Mutational analysis of a minibinder against a Streptomyces S1 motif domain-containing protein

The target is an S1 motif domain-containing protein from Streptomyces, possibly a single domain of it, with the sequence: MVNYEWDAVKQEFPFGAEVAGAVERVASFGIFISIEGVRRYGALADVAGMHKRDDDDSVLIWPEVGESITGVVVGHSEHNQQLKLHLT

The starting design is a 63-residue minibinder: PSEEERIAILAYEIRRMADQLPERLGRIIRRIVDEIEGKGDLQEMMEFYDVVVDHFEEFLAQQ

The two are predicted to dock like this:
């Protein structure tokens, strides 16, 4: 199956791209983000990926639902059709 | 399987993947799976399983 909408999102937001969005939901493992200008697809900033840095204090402060965020694309999840972000 | 059994199966699979990942990442994943299992939240466990699979596939692609 070819999903042109998801392909277009990946082309707009390749690895290293900056993303603006808002916090949609907070979970134990990270935050789900609604991407500015994109309705059908979201992003996730997961704690496990962010812990690759030796800076544990940066992950103890969770933004609130609705809060504006920026991040950098560090991956594309094909099975979830989801951007993977590192918050900046 | 029951909801509790599904949670246990997912937690087992997540821990198996965590044990094959670099030590620091594996420790973080095991801490998170312990927290979700303690809450008994099947939906959150299913979502975390997908996150761990992404990490695991990425790791394997780099081998």
């Amino acid at each position: 199956m070819v999903n042109y909408e998801w392909d277009a999102v990946k082309q707009e937001f390749p690895f290293g791209a900056e993303v603006a969005g808002a916090v949609e939901r907070v979970a134990s493992f990270g935050i789900f983000i609604s991407i500015e200008g994109v309705r059908r697809y979201g992003a996730l900033a997961d704690v496990a990926g962010m812990h690759k840095r030796d800076d544990d204090d940066s992950v103890l402060i969770w933004p609130e639902v609705g809060e504006s965020i920026t991040g950098v694309v560090v991956g594309h999840s094909e099975h979830n059709q989801q951007l993977k972000l590192h918050l900046t | 399987p029951s909801e509790e059994e599904r949670i246990a199966i997912l937690a087992y699979e997540i821990r198996r993947m965590a044990d094959q990942l670099p030590e620091r990442l594996g420790r973080i994943i095991r801490r998170i799976v312990d927290e979700i299992e303690g809450k008994g939240d099947l939906q959150e466990m299913m979502e975390f399983y997908d996150v761990v699979v992404d990490h695991f596939e990425e790791f394997l692609a780099q081998q």

The site spans several strands and loops of the target. One loop presents S28 and F29, a neighboring stretch presents D46, V47 and A48, and a further region holds S77, H79 and K84. The starting binder meets this surface with helices 2 and 3. Helix 2 runs from target H51 and A48 toward S28, while helix 3 crosses target F29 and D46 and reaches H79 and K84.

All structures and changes in binding described here are computational predictions, not experimental observations. Each variant carries mutations in the binder and is compared with the baseline, meaning the best design up to that point.

(1) L25A with E35F, both in helix 2, ranks far worse than the starting design. In the baseline, L25 rests against target A48 and E35 hydrogen-bonds to target S28. The variant cannot be placed reliably on the target, so its contacts are unknown. Either the smaller hydrophobic side chain or the loss of a polar partner for target S28 could be responsible. Neither mutation is kept.

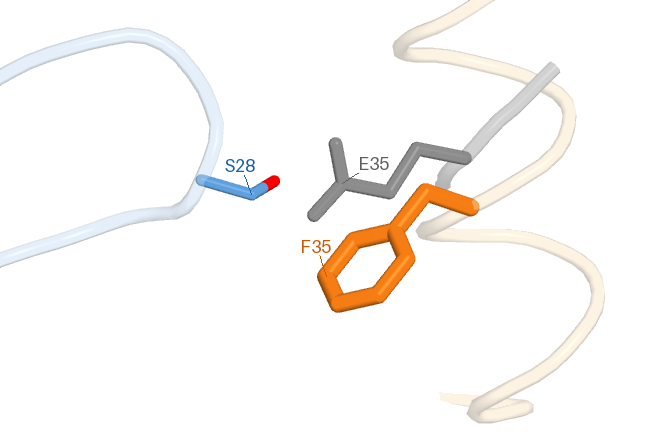
Binder mutation E35F beside target S28, with the old side chain in gray, the new one in orange and the target in blue. Each close-up shows one of several predicted models, with close polar atoms joined by dashes; a bond that most other predictions lack is treated as absent in the text.

(2) K39P with E44T is predicted to bind more weakly and is discarded. K39 in helix 2 hydrogen-bonds to target S28, as does E44 in helix 3, which also bonds to that residue's backbone and lies against target F29. P39 makes no consistent contact, and T44 retains only the one with F29. The lost hydrogen bonds are a plausible cause, although proline may also disturb the helix.

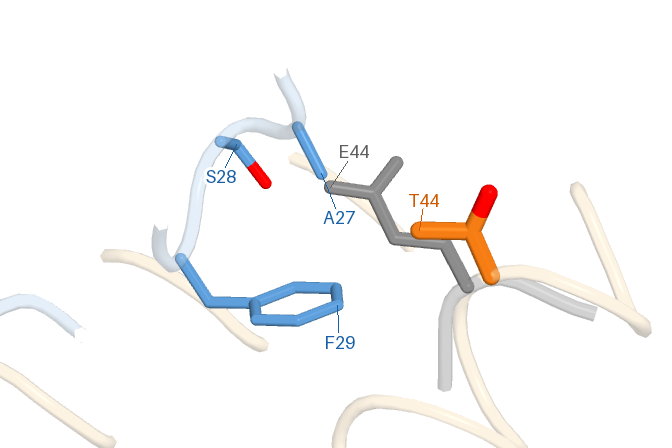
Binder mutation E44T with target A27, S28 and F29.

(3) I32T with D50S is computed to be strongly favorable and becomes the baseline. In helix 2, I32 contacts target F29 and V47, whereas the smaller T32 contacts only F29. In helix 3, D50 leans on target H79 and hydrogen-bonds to it through the binder backbone, whereas S50 only grazes target H79 and N80. Binder E44 meanwhile gains close contact with target A27 and S28. Smaller side chains may let the helices settle better, but the gain cannot be assigned to either mutation alone.

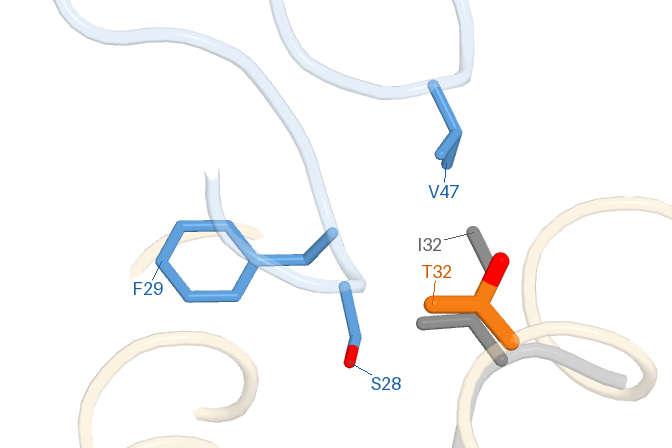
Binder mutation I32T with target S28, F29 and V47.

(4) F48W, in helix 3, ranks about the same as the baseline and is not adopted. F48 contacts only target F29, while the larger indole also reaches target D46 and V47. Elsewhere, binder R24 gains a hydrogen bond to the backbone of target H51, and binder L25 and H55 come against target A48. The added contacts bring no clear predicted benefit in this setting.

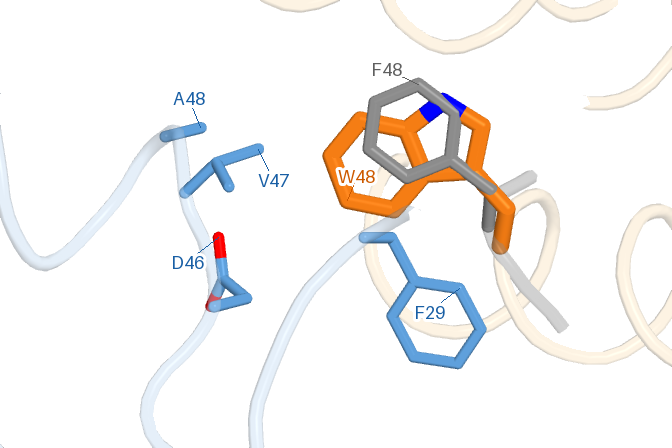
Binder mutation F48W with target F29, D46, V47 and A48.

(5) E35I with F48W is predicted to bind more tightly, and both mutations are carried forward. W48 again extends from target F29 to D46 and V47. Position 35 in helix 2 only skims target S28, as either glutamate or isoleucine. Because F48W alone is neutral, the gain appears to need E35I, acting by itself or together with the tryptophan. The contacts do not show why.

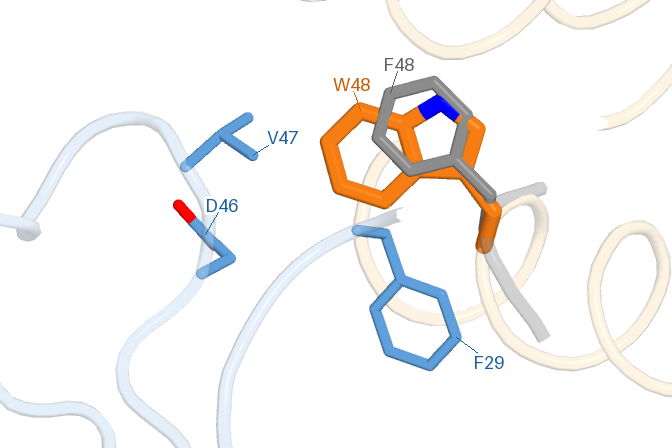
Binder mutation F48W with target F29, D46 and V47.

(6) V51W is computed to be strongly unfavorable, so the baseline stands. V51 in helix 3 sits against target F29, L44 and D46, at the center of the interface. With tryptophan there, no dependable binding arrangement emerges. The space that accommodates valine is probably too tight for an indole.

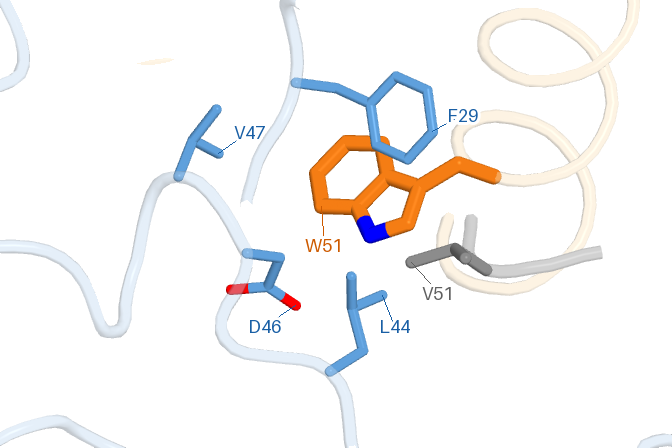
Binder mutation V51W with target F29, L44, D46 and V47.

(7) V33A, in helix 2, ranks far worse and is dropped. V33 has no persistent contact with the target, and the position of the alanine variant on the target is uncertain, so interface contacts offer no explanation. The valine may support the binder's own fold and thereby hold the binding helices in place.

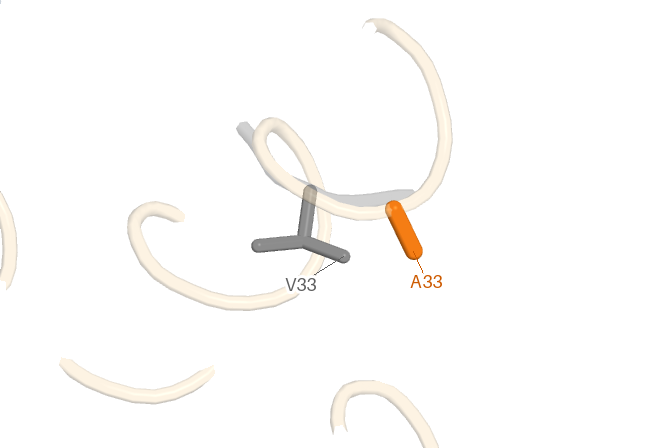
Binder mutation V33A, with no target residue near enough to be drawn.

(8) L25Q is predicted to bind much more weakly and is not kept. Both side chains at this helix 2 position make only marginal contact with target A48. Elsewhere, binder I36 loses its contact with target S28, while binder D54 and H55 gain contacts with target H79 and A48, respectively. These shifts do not readily account for so large a loss. A polar glutamine may weaken hydrophobic packing within the binder.

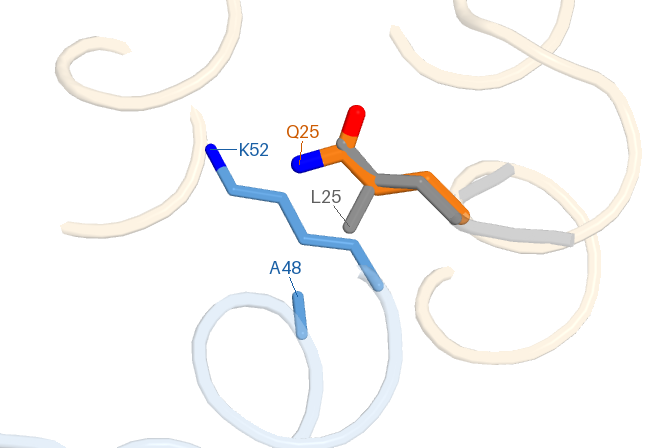
Binder mutation L25Q with target A48 and K52.

(9) D54W, in helix 3, ranks better and joins the baseline. Binder D54 hydrogen-bonds to target S77 and contacts K84. W54 lies across target G75, S77 and K84 and hydrogen-bonds to the backbone of H76. Glycine leaves the strand surface open, which probably suits a broad, flat ring that can also donate a hydrogen bond. As the only mutation here, D54W accounts for the gain.

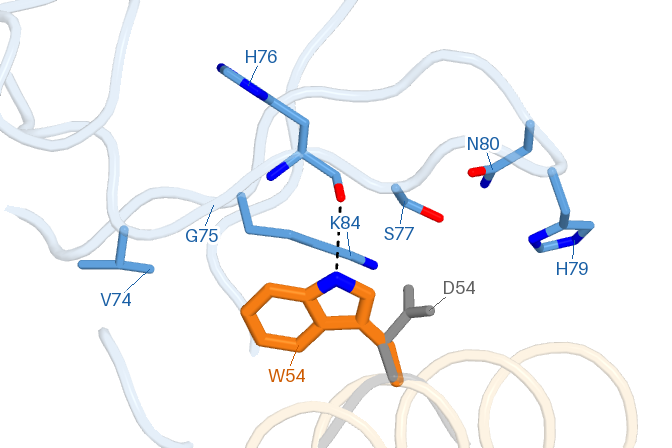
Binder mutation D54W with target G75, H76, S77, K84 and their neighbors.

(10) I35Y with W54N is computed to be strongly unfavorable, and neither mutation is retained. Y35 makes fuller contact with target S28 than I35 does. N54 hydrogen-bonds to target K84 but gives up the tryptophan's coverage of the strand and its bond to the H76 backbone. New salt bridges, from binder R31 to target D57 and from binder E58 to target K84, do not compensate. Loss of the indole probably contributes, although the tyrosine may carry its own cost.

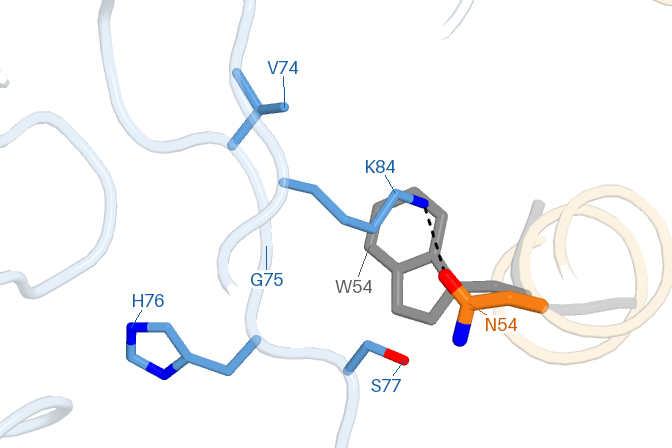
Binder mutation W54N with target V74, G75, H76, S77 and K84.

(11) I28H with V51S ranks far worse, leaving the baseline unchanged. I28 in helix 2 rests on target V47, whereas H28 only brushes target V47, K52, D57 and S58. S51 replaces the valine's close fit against target F29, L44 and D46 with hydrogen bonds to D46 and K84. Both mutations exchange a hydrophobic side chain for a polar one, and the new bonds seem unable to repay the lost packing. Their separate effects are unresolved.

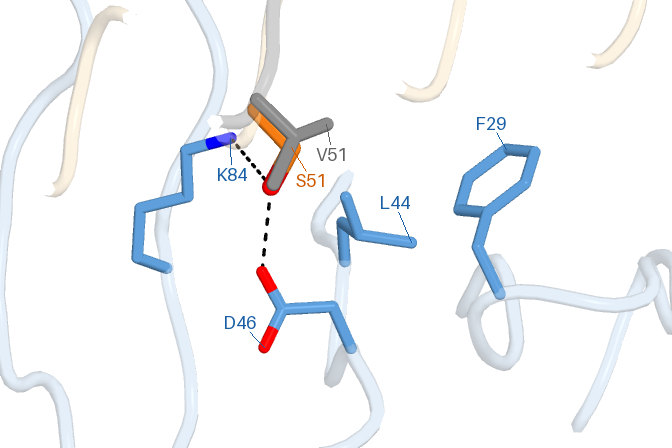
Binder mutation V51S with target F29, L44, D46 and K84.

(12) R31K, in helix 2, is computed to be roughly neutral, and the baseline keeps its arginine. Both side chains hydrogen-bond to the backbone of target S58. Either long, positively charged donor appears able to serve this loop.

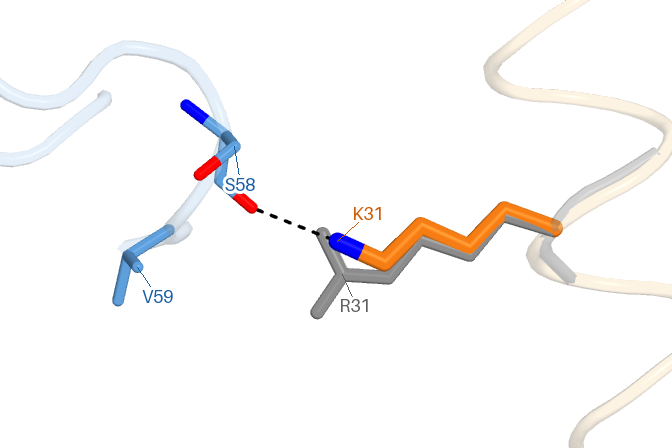
Binder mutation R31K with target S58 and V59.

(13) T32I with S50D is predicted to bind much more weakly, so T32 and S50 stay. I32 adds target S28 and V47 to the F29 contact made by T32. D50 hydrogen-bonds to target H79, as S50 does, and also presses against it. Binder E44 gains contact with target F29, but binder I36 loses target S28 and F29, and binder W48 loses target D46. This reversal agrees with variant 3 and suggests that the larger pair makes contacts at its neighbors' expense.

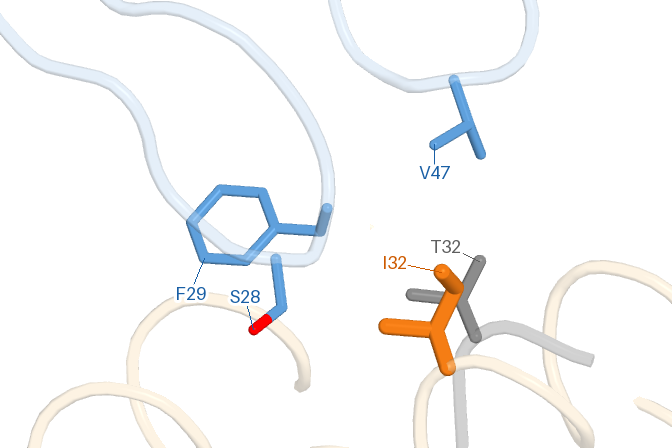
Binder mutation T32I with target S28, F29 and V47.

(14) V51K ranks far worse and is discarded. Valine fits against target F29, L44 and D46, whereas the lysine variant yields no trustworthy model of the complex. Although target D46 offers an opposite charge, a long, charged side chain is probably hard to bury here. Together with variants 6 and 11, this points to a position that is both confined and largely hydrophobic.

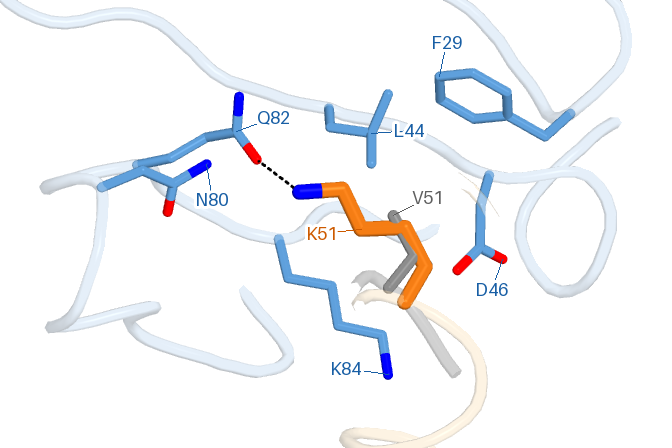
Binder mutation V51K with target F29, L44, D46, N80, Q82 and K84.

(15) G26A with W54D is computed to be unfavorable and is not carried forward. Position 26 in helix 2 has no lasting target contact as either residue. Binder D54 hydrogen-bonds to target S77 but lacks the tryptophan's packing over G75, S77 and K84 and its bond to the H76 backbone. The result is consistent with undoing the gain of variant 9, while the effect of G26A remains undetermined.

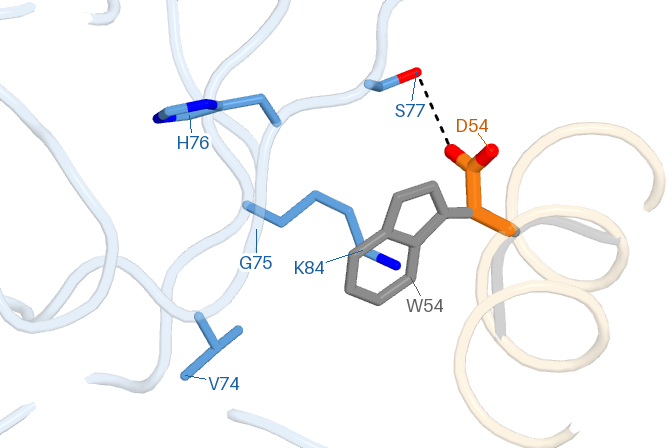
Binder mutation W54D with target V74, G75, H76, S77 and K84.

(16) I28F with K39H ranks worse, and the baseline holds. I28 contacts target V47, whereas F28 lies against target A48 and H51. H39 loses the lysine's hydrogen bond to target S28 and scarcely reaches it. Binder I36 also loses target S28 and F29, and binder E44 loses its bond to the S28 backbone. A looser hold on this loop is a plausible cause, and either mutation could produce it.

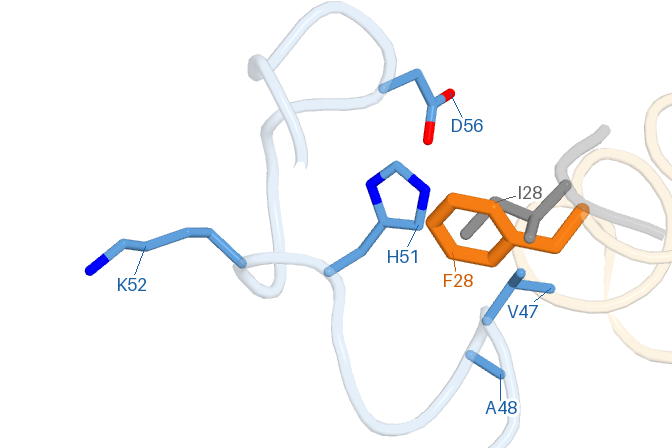
Binder mutation I28F with target V47, A48, H51, K52 and D56.

The best design overall is variant 9, which carries I32T, E35I, F48W, D50S and D54W. It ranks far better than the starting design, and its interface is predicted with confidence.

Its sequence is: PSEEERIAILAYEIRRMADQLPERLGRIIRRTVDIIEGKGDLQEMMEWYSVVVWHFEEFLAQQ

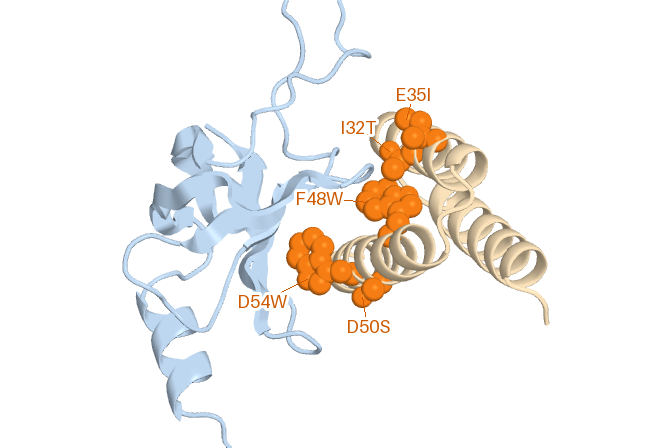
The whole final complex, with the target in pale blue, the binder in pale orange and the side chains that differ from the start as orange spheres.

The predictions favor a binder with a closely fitted hydrophobic center over target F29, L44 and V47. Binder position 51 is best served by a compact, nonpolar valine, with isoleucine at 28 against target V47 and at 36 against target S28 and F29. W48 broadens this patch, although a gain appears only when I35 accompanies it. The small, hydroxyl-bearing T32 and S50, which meet target F29 and H79, are strongly favored as a pair. At position 54, tryptophan is preferred, covering the strand at target G75 and bonding to the H76 backbone.

Around this center, the favored design keeps a rim of polar contacts. Binder K39 and E44 hydrogen-bond to target S28, binder E47 forms a salt bridge with target R25, and binder H55 bonds to target D46, although E47 and H55 are untested by mutation. Arginine or lysine at 31 reaches the backbone of target S58.

The predictions argue against bulky or charged residues at binder position 51, short polar replacements for W54, and combinations that loosen the hold on the target's S28 loop. They also disfavor a polar glutamine in place of L25 and a smaller alanine in place of V33, even though these binder residues have little or no contact with the target.